# Nanobody replacements against a phospholipase D-like domain

The target is a phospholipase D-like domain-containing protein from Actinomycetes.

Target sequence: MRARTIRRGHNRTTDDLRALMQSLFVAELLQPSDELWLISPWISDIAVIDNADLGFSGLQPDWGARDILLSEILGALTVRGCAVYVELRPDDHNTRFVKRLRAAAPSGASLNLRTSEVLHEKGLLADSFILSGSMNVTYSGVQLLDELVRLDTSASAIAEARLAFRARWGIA

Starting nanobody: QVQLVESGGGLVQPGRSLRLSCAASGYSRPFPYMAWYRQAPGKQRELVASIIIVGITNYADSVKGRFTISRDNGKNTVYLQMNSLKPEDTAVYYCNVLLNFYWGQGTQVTVSS

All structures and binding changes here are computed predictions, not experimental observations.

## CDR2 and CDR1

Step 1 is I56T, with residues numbered sequentially along each chain. In CDR2 of the starting template, Ile56 rests against target Gly55 and Phe56. Following I56T, predicted binding is greatly reduced. The variant cannot be placed reliably on the target, perhaps because the smaller, polar threonine covers the Phe56 ring poorly. The template, meaning the best design so far, stays as it is.

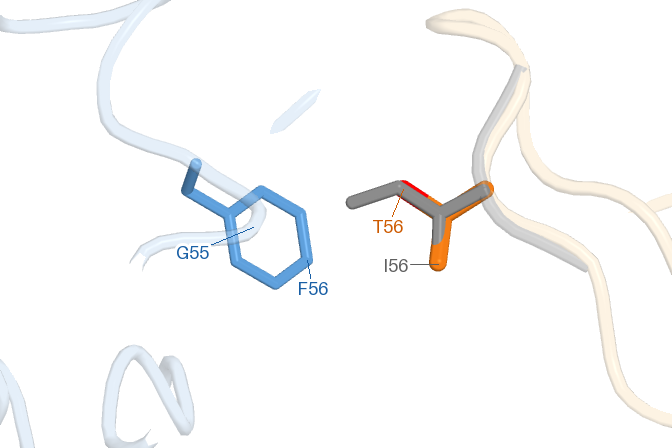
I56T laid onto the template's pose beside target Gly55 and Phe56, with the old side chain gray, the new one orange and target residues blue. Only one of the repeated predictions is pictured each time, with dashes for its possible hydrogen bonds; the description keeps to bonds found in a majority of the models.

Step 2 is R29Y. Binder Arg29, in CDR1, forms salt bridges with target Glu28 and Asp127, hydrogen-bonds to the Gln31 backbone, and lies against Gln31 and Ser128. The modelled hold on the target becomes far looser. No dependable binding mode emerges, plausibly because neutral tyrosine cannot balance the two carboxylates. Arg29 stays.

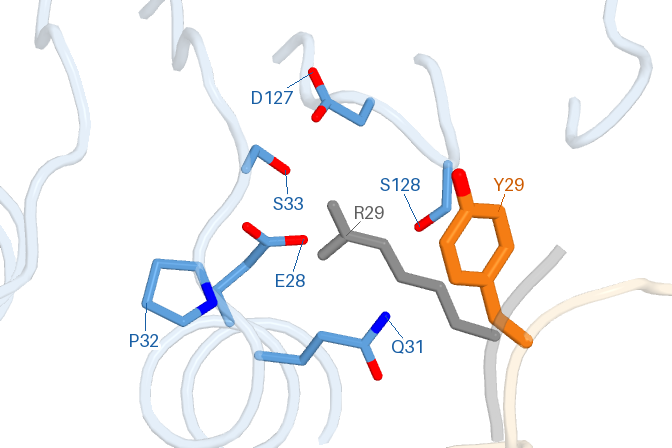
R29Y near target Glu28, Gln31, Asp127 and Ser128.

Step 3, P30Y, replaces a CDR1 proline that only grazes target Gln31. The predicted outcome is a strongly destabilized complex. Its geometry is uncertain, and so slight a contact does not explain the loss. Proline restricts the backbone and may hold the neighbouring binder Arg29 in position. Pro30 is kept.

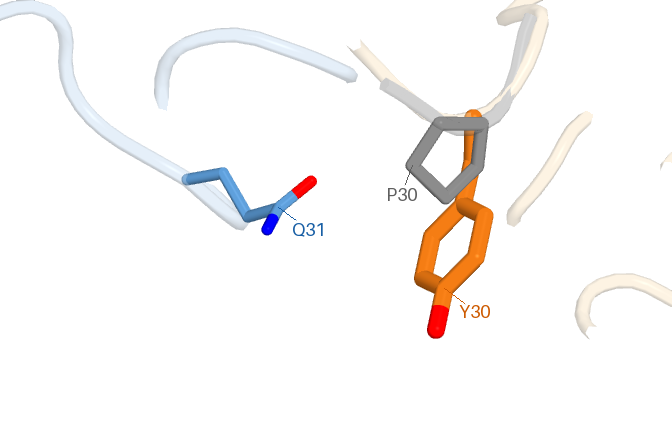
P30Y beside target Gln31.

## CDR3 against strand and helix

Step 4 is F101L. Binder Phe101 contacts target Arg7, Leu20, Arg150 and Leu151, and its backbone hydrogen-bonds to Thr5. If F101L is built in, the binder is expected to be a much looser partner. The model finds no convincing placement. Leucine is still hydrophobic, but probably cannot fill the space of the broad ring. The replacement is dropped.

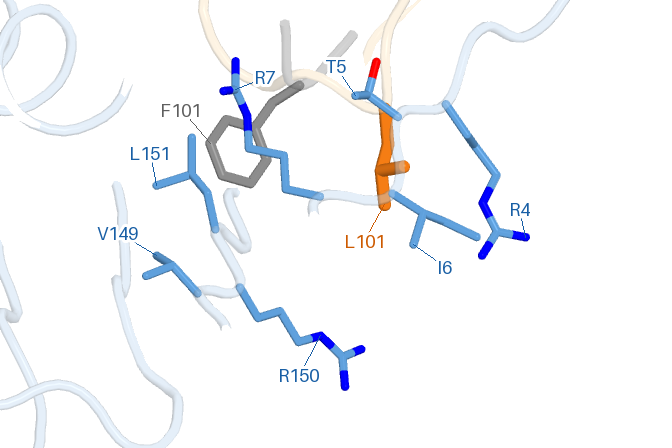
F101L laid onto the template's pose, with target residues including Thr5, Arg7, Arg150 and Leu151.

Step 5 is L99Y. Binder Leu99 lies against Asp16, Ala19 and Leu20 on a target helix, with a backbone hydrogen bond to target Arg7. This replacement tends to worsen computed binding. Tyr99 keeps only Asp16 and Ala19, the nanobody shifts, and binder Pro32 loses touch with target Leu24. The ring may be too bulky to sit here without displacing the binder. The template is unchanged.

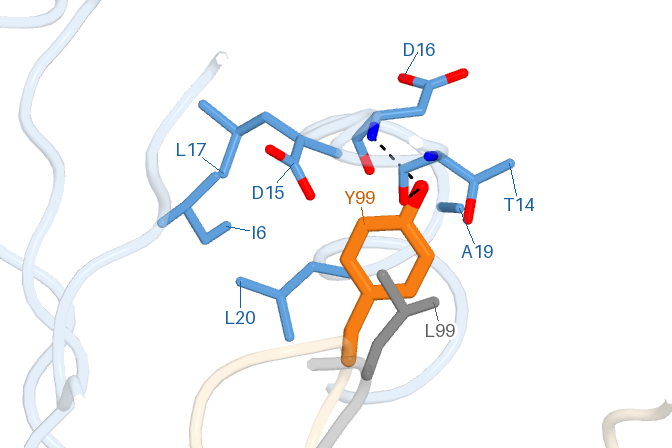
L99Y among target residues including Asp16, Ala19 and Leu20.

## Around target Ser128 and Thr153

Step 6, S28H, replaces a CDR1 serine that hydrogen-bonds to target Ser128. With histidine in place, the nanobody is predicted to bind much worse. No trustworthy complex results, and one possible reason is that imidazole does not fit where the small hydroxyl sits. Ser28 remains.

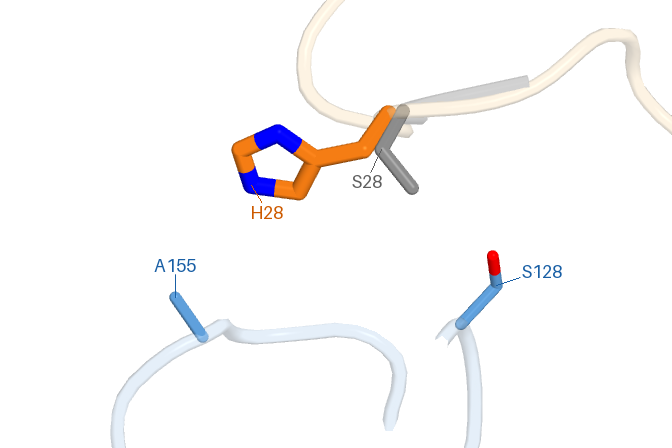
S28H near target Ser128 and Ala155.

Step 7 is Y102W. At the end of CDR3, Tyr102 touches target Ala3 and hydrogen-bonds to Thr153. Following Y102W, computed binding falls sharply. The variant's position is unresolved. Tryptophan is larger and lacks the hydroxyl, and either difference could be responsible. Tyr102 stays.

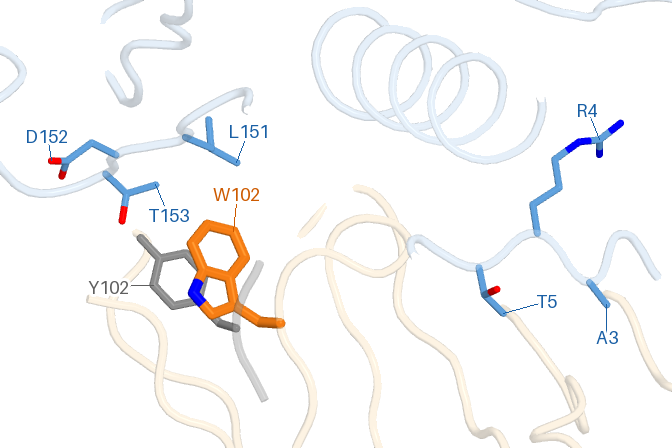
Y102W with target residues including Ala3, Arg4 and Thr153.

Step 8 is L98F, in CDR3, where Leu98 contacts target Leu151. The predicted effect is a tighter hold on the target. Phe98 keeps Leu151 and also reaches target Leu24 and Thr153, while binder Phe101 gains contact with target Val149. The larger ring seems to span a hydrophobic surface between helix and strand that leucine only partly covers. The L98F variant becomes the template.

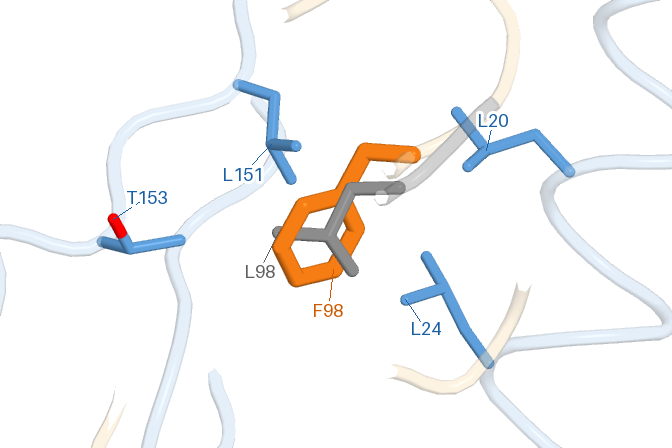
L98F amid target Leu20, Leu24, Leu151 and Thr153.

## CDR3 near target Asp16 and Leu20

Step 9 is L99F. In the new template, Leu99 still touches target Asp16, Ala19 and Leu20. The outcome is a less stable modelled complex. Phe99 retains Ala19 and Leu20 but loses Asp16. Since tyrosine also fares poorly here, the likely problem is the aromatic ring itself, with or without a hydroxyl. L99F is not carried forward.

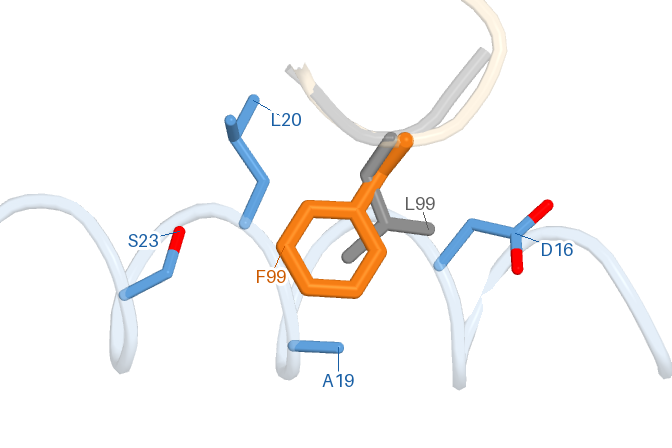
L99F beside target Asp16, Ala19, Leu20 and Ser23.

Step 10 is N100H. Binder Asn100 hydrogen-bonds to target Asp16 in the starting design, but only brushes it in the current template. If histidine is introduced, the target is predicted to find the nanobody a tighter partner. His100 makes a hydrogen bond to Asp16, suggesting that its ring presents a donor to the carboxylate at a better distance or angle. N100H joins L98F in the template.

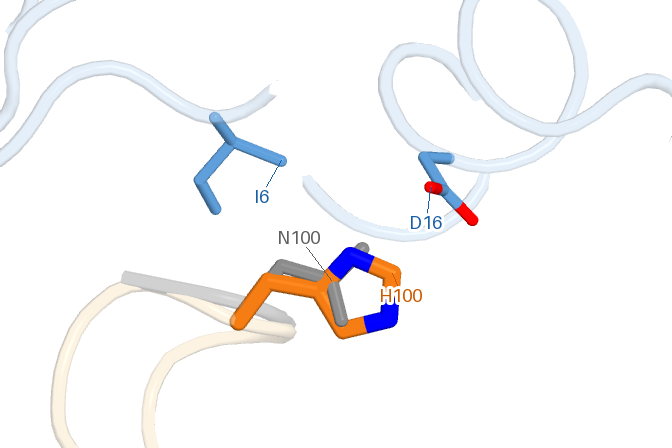
N100H with target Ile6 and Asp16.

For step 11, consider F101I. Binder Phe101 now sits among target Arg4, Ile6, Leu20, Val149, Arg150 and Leu151. The replacement tends to weaken predicted binding. Ile101 keeps Arg4, Ile6 and Leu151 but no longer reaches the others. As with leucine at this position, a smaller aliphatic side chain appears unable to match the ring's coverage. Phe101 is retained.

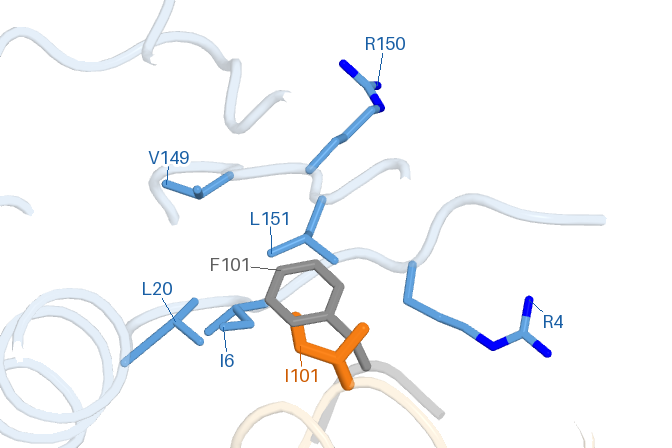
F101I among target Arg4, Ile6, Leu20, Val149, Arg150 and Leu151.

Step 12, L99V, again replaces the binder leucine facing target Asp16, Ala19 and Leu20. With valine in place, the model suggests better binding. Val99 keeps the same partners, and binder Phe98 gains contact with target Leu20. The shorter, β-branched side chain may let the neighbouring ring settle closer to the helix. The template now carries L98F/L99V/N100H.

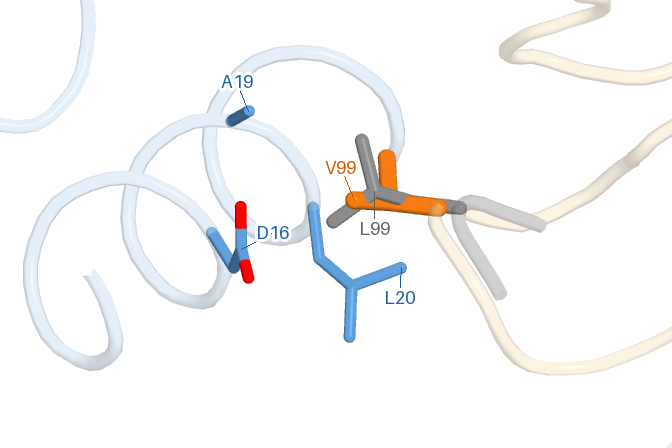
L99V against target Asp16, Ala19 and Leu20.

Step 13 is V99F, replacing the valine that now meets target Asp16, Ala19 and Leu20. Following V99F, predicted binding is greatly reduced. Phe99 again touches Ala19 and Leu20 without Asp16. Taken together, the variants suggest a site with limited room, where valine suits better than leucine and the rings fit worst. Val99 stays.

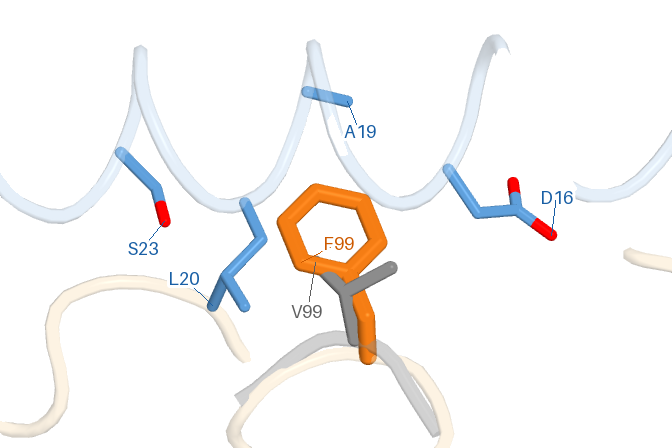
V99F beside target Asp16, Ala19, Leu20 and Ser23.

## CDR1 near target Ser23 and Glu28

Step 14 is Y33T. Binder Tyr33, in CDR1, makes only glancing contact with target Ser23. The computed hold on the target becomes much looser. Thr33 has no persistent target contact, the nanobody changes position, and binder Val54 loses target Leu59. Tyrosine may therefore act indirectly, bracing the binding loops. The replacement is discarded.

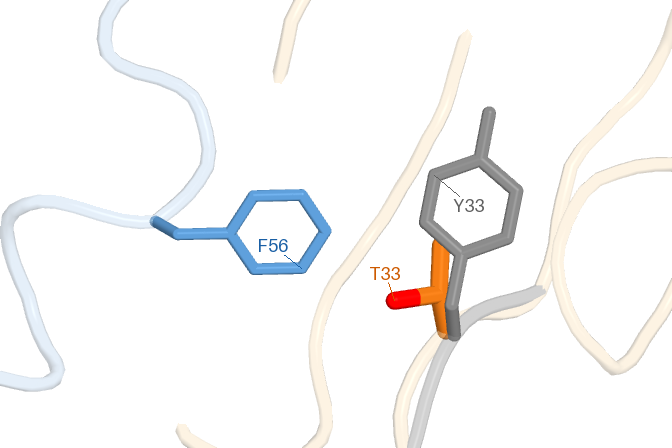
Y33T with target Phe56, the old binder laid onto the new pose.

Step 15, Y33M, puts a long, flexible side chain in place of the same tyrosine beside target Ser23. The predicted outcome is a far less stable complex. No reliable arrangement is found, so contacts cannot explain the loss. Neither threonine nor methionine substitutes for tyrosine, which is consistent with a supporting role for its rigid ring. Tyr33 is kept.

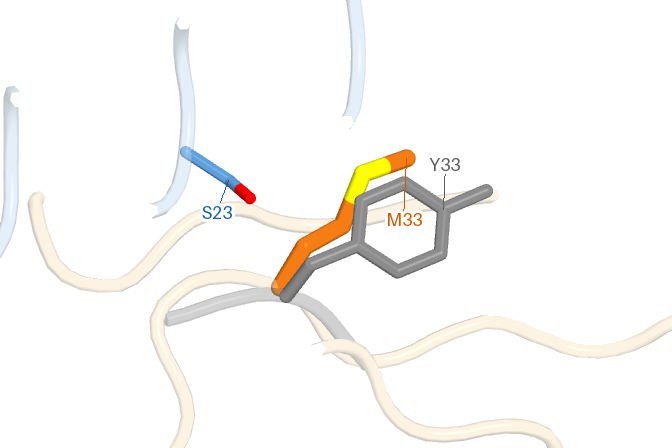
Y33M laid onto the template's pose near target Ser23.

Step 16 is R29I. Binder Arg29 still bridges target Glu28 and Asp127, hydrogen-bonds to the Gln31 backbone, and contacts Gln31 and Ser128. If isoleucine takes its place, the nanobody is expected to be a far looser partner. The model cannot settle on a complex. Isoleucine, like tyrosine, offers hydrophobic surface without positive charge, so the missing salt bridges are a likely shared cause. Arg29 remains.

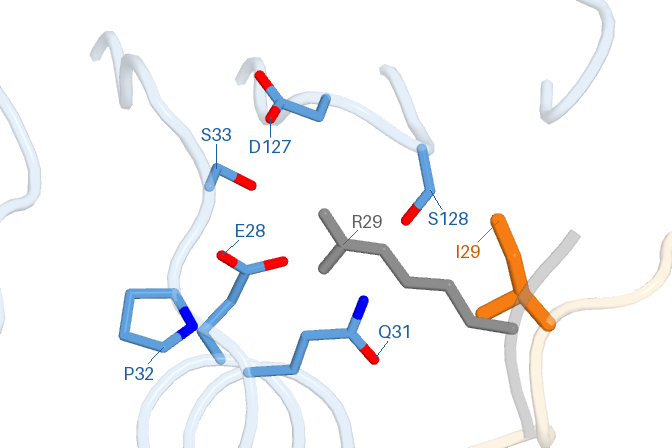
R29I near target Glu28, Gln31, Asp127 and Ser128.

## The whole interface

The best design is L98F/L99V/N100H. It has a confidently modelled interface and is predicted to bind far better than the starting nanobody.

Final sequence: QVQLVESGGGLVQPGRSLRLSCAASGYSRPFPYMAWYRQAPGKQRELVASIIIVGITNYADSVKGRFTISRDNGKNTVYLQMNSLKPEDTAVYYCNVFVHFYWGQGTQVTVSS

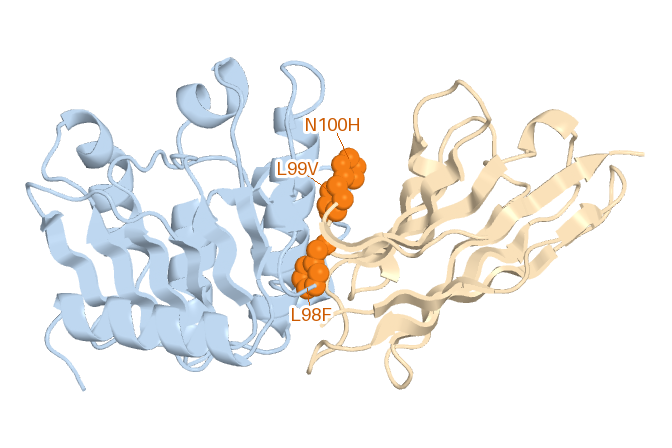
The final complex, with the target pale blue, the binder pale orange and the L98F/L99V/N100H side chains as orange spheres.

In CDR3, the predictions favor phenylalanine at binder positions 98 and 101, covering the hydrophobic surface around target Leu20 and Leu151. Between them, they favor a compact valine at 99 against the helix and a histidine at 100 that hydrogen-bonds to target Asp16. Added bulk appears useful only where there is room: the same leucine-to-phenylalanine replacement improves predicted binding at 98 and worsens it at 99.

In CDR1, they favor Arg29 opposite target Glu28 and Asp127. In CDR2, Ile56 is preferred to threonine against target Phe56, alongside the untested hydrophobic contacts of binder Ile52, Ile53 and Val54. Binder Tyr102, which ends up hydrogen-bonded to the backbone of target Arg2, is preferred to tryptophan.

The predictions argue against removing the charge at binder position 29, placing an aromatic ring at 99, or shrinking 101 to an aliphatic side chain. They also favor keeping binder Ser28, Pro30 and Tyr33, which contribute little direct contact in the final model yet tolerate none of the replacements tried.